# A minibinder at the surface of a YdhG-like protein

The starting design is a 68-residue helical minibinder that sets its second helix against a bacterial YdhG-like domain-containing protein. All structures and binding effects described here are model predictions, not experimental findings.

Target sequence: MTKTTTALKKSGSKEGKGGDTPSQLIDARINELSDWRGEMLARIRTLIKQADPEVVEEWKWRGVPVWEHAGILCTGETYKNVVKLTFAKGASLADPSGLFNSSLEGNTRRAIDIHEGDTIDDEALKALIRAAVALNLSVRATARPARSQKPKSA

Starting design: QLTLEELRRFLDRIFGIPRDEVTAENFDEAVLGAAVRMADFDELDGSGFDEFERAAREAIRRRARALQ

Co-folded model of the target and the binder:
């Protein structure tokens, strides 16, 4: 993978650094990216935390930064030529500023693809994060534990 | 059998992963990553996948299982 992270190293390296928290792994990813992508990922992270001081940082799917509050809000992935911010429930979010520009045909996800030289509207992104938090909380409030089942056959 | 081009197409369509991120060198790592991600996104799988998407999804799961 050219996530610049080369975090595609396989077996053997396990979740990046042994004992590291998700936040430390995200720190390491940002520092490892010594170009515009690291700078952009760091800025996005700051905006997410400003919009939601209670956000939980996670490190999932073998190397993906994830931001959660009552479920996944979004992910922040760095690729060769793009930083991609994917909103798990983006299709259900109002996007009055038109930030979503990728994954537009998805049933539930939407994404913001950011290329070198692009700018981000800080207030628009923060508003989108707050909307994602509100949606997650609304979905949790209407979802009963008995409905979210795993295999419960005998 | 899952080919490189099939994996690229599936990951691009489903997760928006640029096609050149997947290479012959990292093919198995990409399969493993896809499998875990698909499992967490079950709620996203409620839509009707077309024939290609269904077949690719199953091929990814099968190969990931063989790699563990």
């Amino acid at each position: 993978m050219t996530k610049t992270t080369t975090a595609l190293k396989k077996s053997g390296s396990k979740e990046g650094k042994g004992g590291d928290t998700p936040s430390q792994l995200i720190d390491a990813r940002i520092n490892e990216l010594s170009d515009w992508r690291g700078e952009m990922l760091a800025r996005i992270r700051t905006l997410i935390k400003q919009a939601d001081p209670e956000v939980v940082e996670e490190w999932k799917w073998r190397g993906v930064p994830v931001w959660e509050h009552a479920g996944i809000l979004c992910t922040g992935e760095t690729y060769k030529n793009v930083v991609k911010l994917t909103f798990a429930k983006g299709a259900s979010l109002a996007d009055p500023s038109g930030l979503f520009n990728s994954s537009l045909e998805g049933n539930t996800r939407r994404a913001i693809d950011i290329h070198e030289g692009d700018t981000i509207d800080d207030e628009a992104l923060k508003a989108l994060i707050r909307a994602a938090v509100a949606l997650n909380l609304s979905v949790r409030a209407t979802a009963r534990p008995a409905r979210s089942q795993k295999p419960k056959s005998a | 059998q899952l080919t490189l081009e099939e994996l690229r197409r599936f990951l691009d369509r489903i997760f928006g992963i640029p096609r050149d991120e997947v290479t012959a060198e990292n093919f198995d790592e990409a399969v493993l990553g896809a499998a875990v991600r698909m499992a967490d996104f079950d709620e996203l799988d409620g839509s009707g996948f077309d024939e290609f998407e269904r077949a690719a999804r199953e091929a990814i799961r099968r190969r990931a299982r063989a790699l563990q």

On helix 2, Val36, Arg37, Asp40 and Phe41 surround target Trp61, while Glu29, Leu32 and Val36 meet target Arg62. In the preceding loop, Ile17, Pro18 and Glu21 rest against target Tyr79. Each design below mutates the parent sequence, meaning the best one so far.

## Helix 2 and its flanking segments

The first design changes arginine 13 to histidine and aspartate 40 to glutamate. Arg13 grazes target Arg109, and Asp40 lies against target Trp61 and hydrogen-bonds to it. Computed against the parent sequence, the pair is strongly negative for binding. No reliable complex emerges, and this design alone cannot apportion the loss.

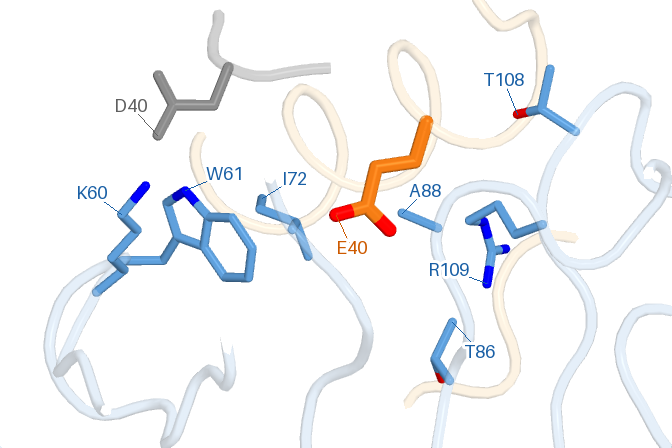
Aspartate 40 to glutamate, overlaid on the parent pose near target Lys60 and Trp61, with the old side chain gray, the new one orange and target residues blue. The close-ups each come from a single predicted structure, whose polar contacts are dashed; a bond that most other predictions lack is treated as absent in the text.

The next design takes aspartate 40 to glutamate alone. Following this mutation, the target is predicted to be bound far worse. Glu40 still touches target Trp61 but makes no hydrogen bond, the binder moves, and Leu32 leaves target Arg62. The charge is unchanged, so the extra methylene probably misplaces the carboxylate.

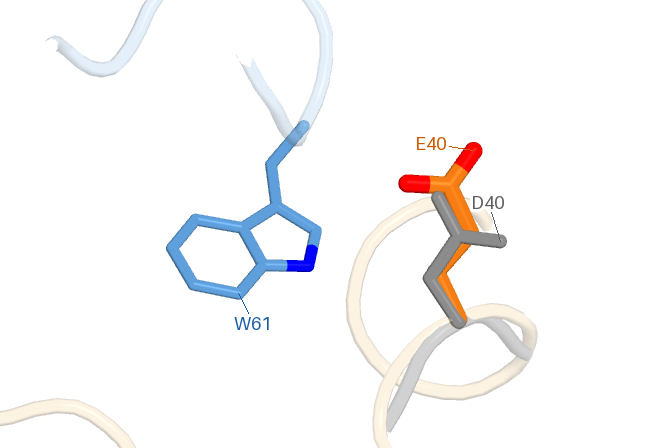
Aspartate 40 to glutamate beside target Trp61, with the old binder overlaid on the new pose.

Changing isoleucine 17 to alanine and glutamate 29 to alanine trims a contact with target Tyr79 and a salt bridge to target Arg62. Predicted affinity falls steeply. The binder has no dependable placement, perhaps because two separate patches weaken at once.

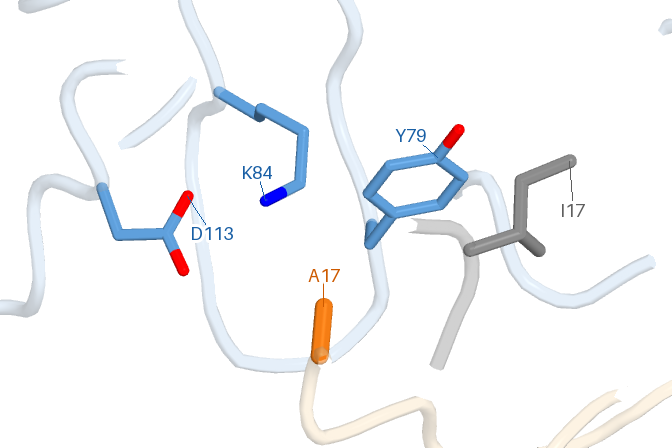
Isoleucine 17 to alanine, overlaid on the parent pose near target Tyr79 and Lys84.

The mutation of phenylalanine 49 to alanine concerns a loop residue with no persistent target contact. The computed outcome is positive for binding, and this design becomes the parent sequence. Ala49 also stays clear of the target, and Asp40 loses its packing against target Trp61, so the contacts do not explain the gain.

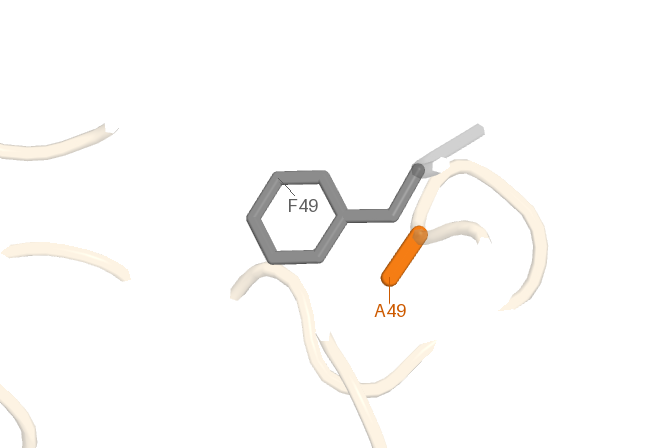
Phenylalanine 49 to alanine, with no target residue near enough to draw.

Another position without lasting target contact, on helix 2, is changed from alanine 30 to aspartate. The target is expected to be bound much worse. No credible complex forms. The contacts offer no explanation, though aspartate favors helices far less than alanine does.

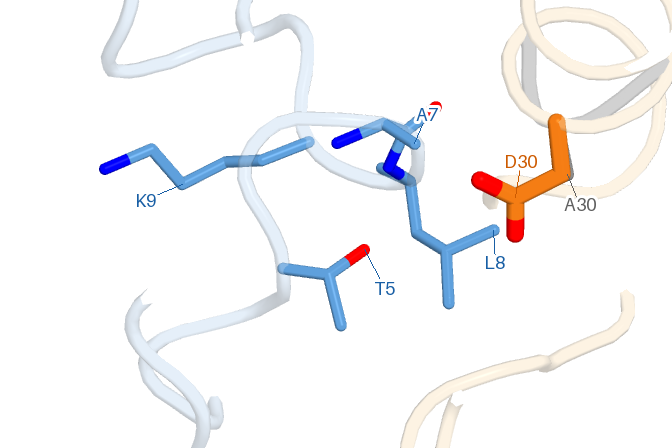
Alanine 30 to aspartate, overlaid on the parent pose near target Ala7, Leu8 and Lys9.

## The contacts around target Tyr79, Trp61 and Arg62

The next design combines glutamate 21 to serine with arginine 37 to leucine. Glu21 touches target Tyr79 and Lys80, hydrogen-bonding to the latter's backbone. Arg37 lies along target Trp61 and forms a salt bridge with target Glu77. Modelled affinity drops sharply. The binding mode becomes uncertain, plausibly because neither replacement is suited to its predecessor's polar interaction.

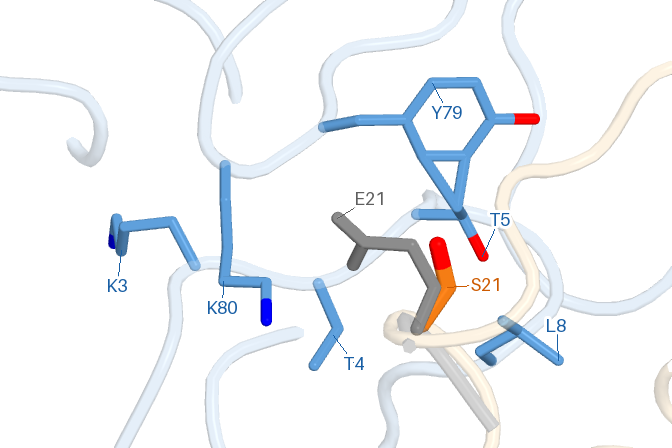
Glutamate 21 to serine, overlaid on the parent pose near target Tyr79 and Lys80.

Pairing leucine 32 to arginine with arginine 37 to tyrosine alters a contact with target Arg62 and the same bridge to target Glu77. The computed effect on binding is strongly negative. Again no arrangement is trustworthy. Placing a positive charge beside Arg62 and removing one beside Glu77 could each contribute.

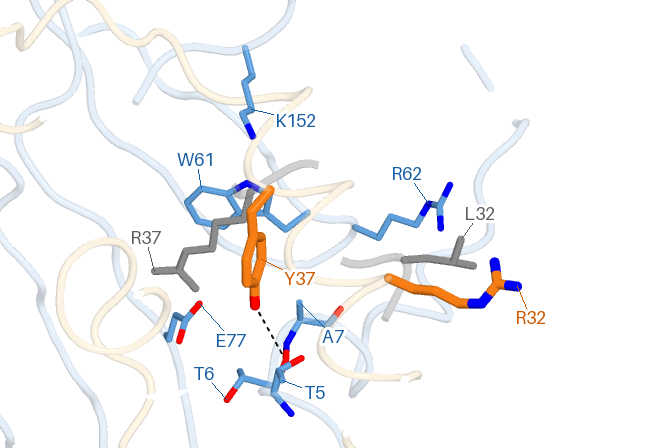
Arginine 37 to tyrosine and leucine 32 to arginine, near target Trp61, Arg62 and Glu77.

The following design makes the mutations valine 36 to glutamate and phenylalanine 41 to leucine. Both old residues touch target Trp61, and Phe41 also reaches target Ile72. The target is predicted to be bound better, and both mutations are carried forward. Glu36 keeps the Trp61 contact and engages target Arg62 through packing, a salt bridge and a backbone hydrogen bond. Leu41 retains only Trp61, against which Asp40 packs once more. The new charge pair is a likely cause, although neither mutation is tested alone.

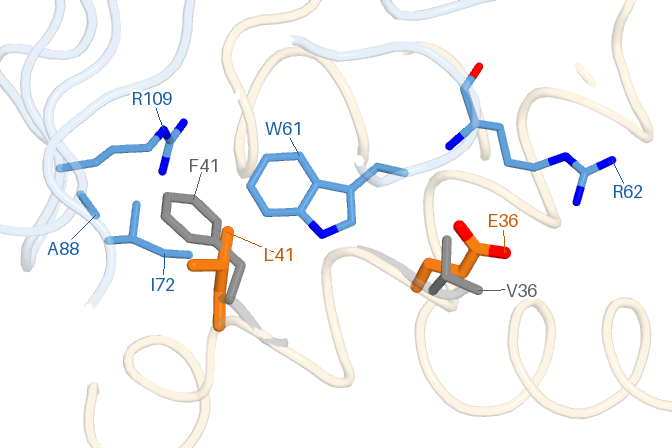
Phenylalanine 41 to leucine and valine 36 to glutamate, near target Trp61, Arg62 and Ile72.

The binder is then modified by phenylalanine 15 to tryptophan and aspartate 40 to leucine. Phe15 only brushes target Arg109, while Asp40 hydrogen-bonds to target Trp61. Predicted affinity falls heavily. Trp15 settles against Arg109, and Leu40 touches target Lys60 and Trp61 but cannot accept the hydrogen bond. As with glutamate here, that missing bond is the likely cost, though Trp15 may share responsibility.

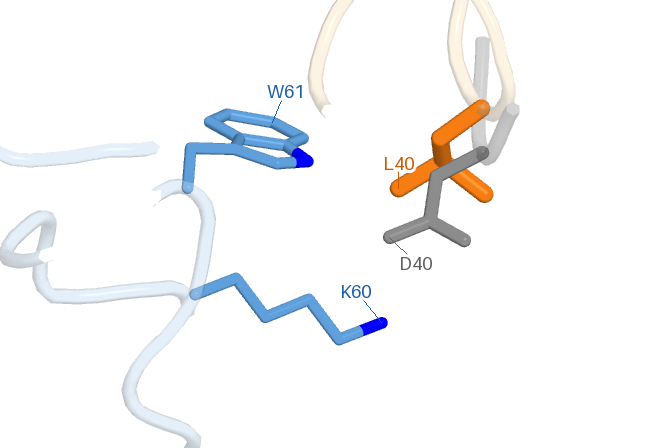
Aspartate 40 to leucine beside target Lys60 and Trp61.

## The segment linking helices 1 and 2

The mutation of glycine 16 to serine affects a residue whose backbone hydrogen-bonds to target Lys84. The computed outcome is essentially flat, and the parent sequence stands. Ser16 bonds to target Ser103 instead. Phe15 closes on target Arg109, while Arg13 loses a backbone bond to it and Glu29 loses packing against target Arg62. These exchanges may simply cancel.

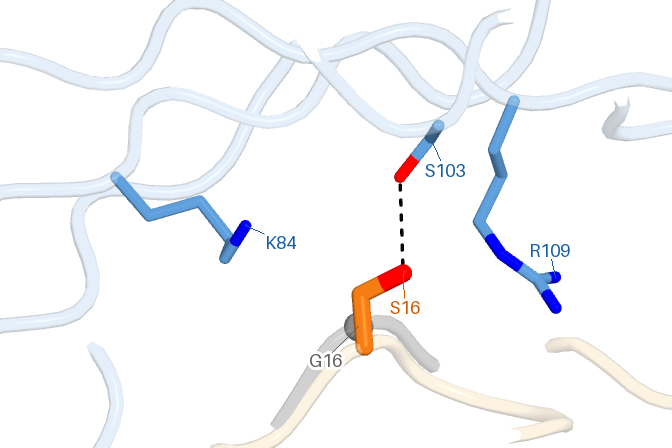
Glycine 16 to serine, near target Lys84, Ser103 and Arg109.

Next comes isoleucine 14 to arginine, at a position whose backbone hydrogen-bonds to target Arg109. The target is expected to be bound about as well as before, and the mutation is not kept. The bond survives despite the neighboring positive charges, and Glu21 gains contact with target Lys80. The side chain here seems to matter little.

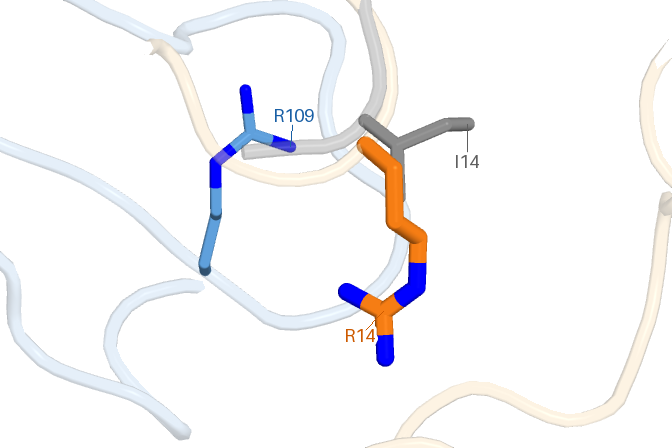
Isoleucine 14 to arginine beside target Arg109.

Another design joins asparagine 26 to aspartate with glutamate 29 to tryptophan. Asn26 skims target Leu8 and Lys10, and Glu29 lies against target Arg62 in a salt bridge. Modelled affinity holds steady, leaving the parent sequence in place. Asp26 makes no lasting contact, but Trp29 covers target Leu8, Lys9 and Arg62, bonding to the Arg62 backbone as Glu36 ceases to. The binder repositions, bringing Leu41 to target Ile72 and Leu44 to target Lys89. Broader packing apparently offsets the lost bridge.

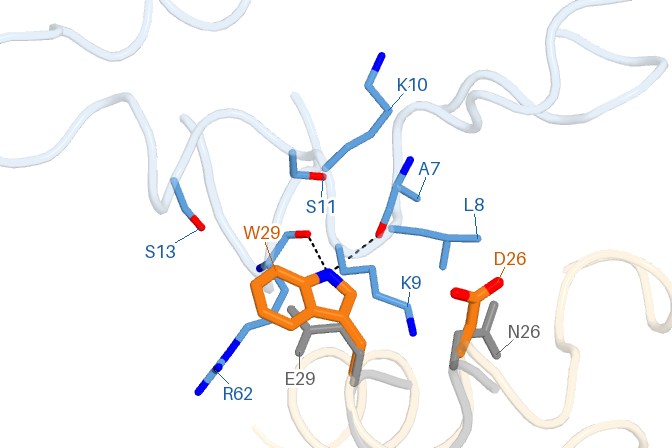
Glutamate 29 to tryptophan and asparagine 26 to aspartate, near target Leu8, Lys9, Lys10 and Arg62.

The mutations isoleucine 14 to leucine and glutamate 21 to aspartate involve the backbone bond to target Arg109 and the contacts with target Tyr79 and Lys80, respectively. The computed result is positive for binding, giving a new parent sequence. Leu14 only grazes Arg109, while Asp21 touches Tyr79 and Lys80 and keeps the bond to the Lys80 backbone. Asp40 gains a salt bridge to target Lys60 and Leu41 reaches target Ile72, though Glu29 and Glu36 loosen around target Arg62. Better seating may explain the gain, but neither mutation can be credited alone.

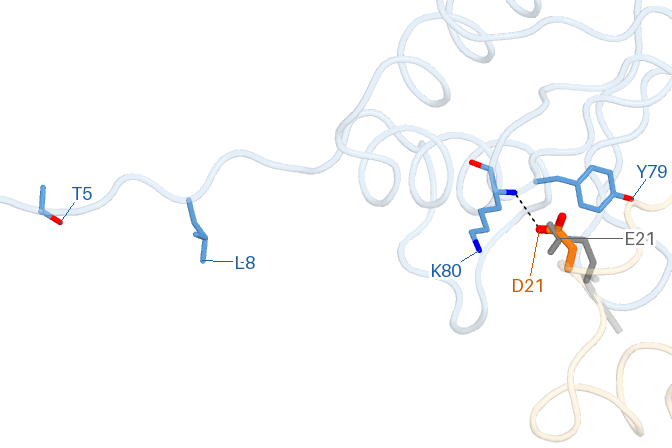
Glutamate 21 to aspartate, near target Tyr79 and Lys80.

Changing isoleucine 17 to valine shortens a side chain resting on target Tyr79. The target is predicted to be bound about equally well, so isoleucine stays. Val17 preserves the contact, suggesting that a smaller branched hydrophobe suffices.

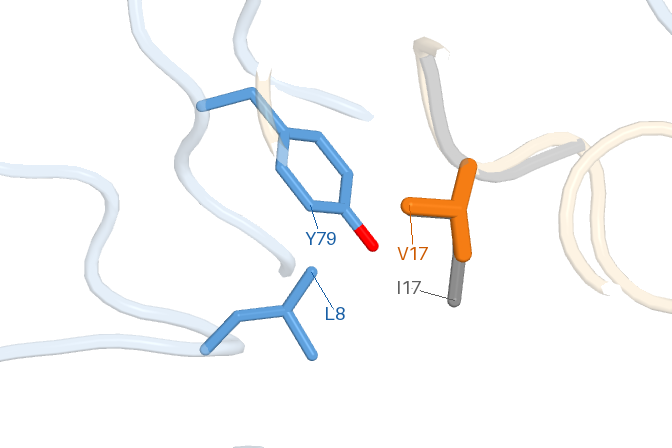
Isoleucine 17 to valine near target Tyr79, with the old binder overlaid on the new pose.

## The face of helix 2 at target Trp61

The mutation of arginine 37 to valine isolates the residue spanning target Trp61 and Glu77. Expected affinity falls markedly. Val37 still touches Trp61, but the Glu77 bridge disappears, the binder is displaced, and Asp40 loses its bridge to target Lys60. Together with the leucine and tyrosine designs, this suggests that the position needs a long, positive side chain.

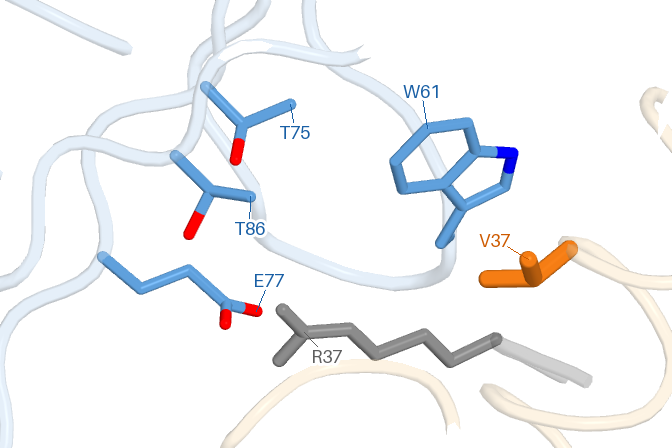
Arginine 37 to valine, near target Trp61 and Glu77.

A further design changes glutamate 36 to phenylalanine and leucine 41 to tyrosine. Both old residues touch target Trp61, with Glu36 bridging to target Arg62 and Leu41 meeting target Ile72. The computed outcome is strongly negative for binding. Phe36 touches Trp61 and Arg62 without a salt bridge, and Tyr41 extends to target Ala88. The binder resettles, with Arg19 replacing Pro18 and Asp21 at target Tyr79, and Phe15 replacing Gly16 at target Lys84. Added bulk and lost charge may both contribute.

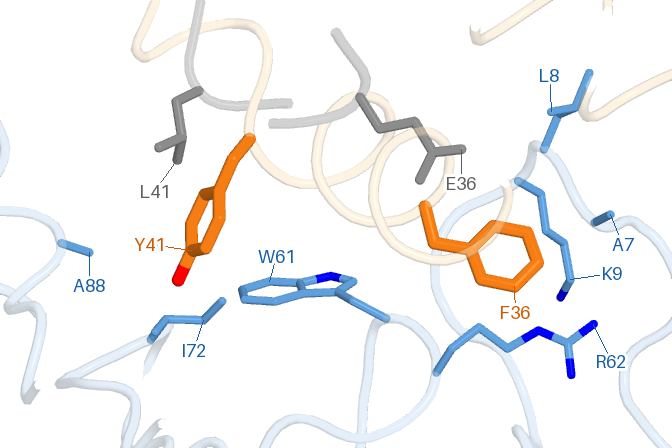
Leucine 41 to tyrosine and glutamate 36 to phenylalanine, near target Trp61, Arg62, Ile72 and Ala88.

## The interface as a whole

The best design carries Leu14, Asp21, Glu36, Leu41 and Ala49. Its interface is confidently modelled, and it is predicted to bind far better than the starting design.

Final design: QLTLEELRRFLDRLFGIPRDDVTAENFDEAVLGAAERMADLDELDGSGADEFERAAREAIRRRARALQ

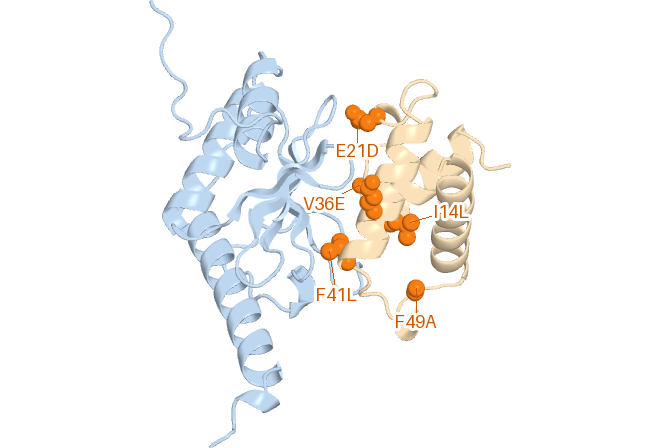
The final complex, with the target pale blue, the binder pale orange and side chains differing from the start as orange spheres.

The predictions favor a helix that surrounds target Trp61 and complements the nearby charges. Its clearest requirements are binder Asp40, which bonds to Trp61 and pairs with target Lys60, and binder Arg37, which reaches target Glu77. Glu36 and Leu41 are favored together, facing target Arg62 and Ile72. Leu32 and Glu29 complete the Arg62 patch, although tryptophan at 29 is tolerated alongside Asp26.

At target Tyr79 and Lys80, the favored loop offers a branched hydrophobe at 17, Pro18 and an acid at 21. Binder positions 14 and 16 are more permissive, and alanine is preferred to phenylalanine at 49. The predictions argue against lengthening Asp40 or making it nonpolar, neutralizing Arg37, placing aspartate at 30, and installing aromatic rings at both 36 and 41.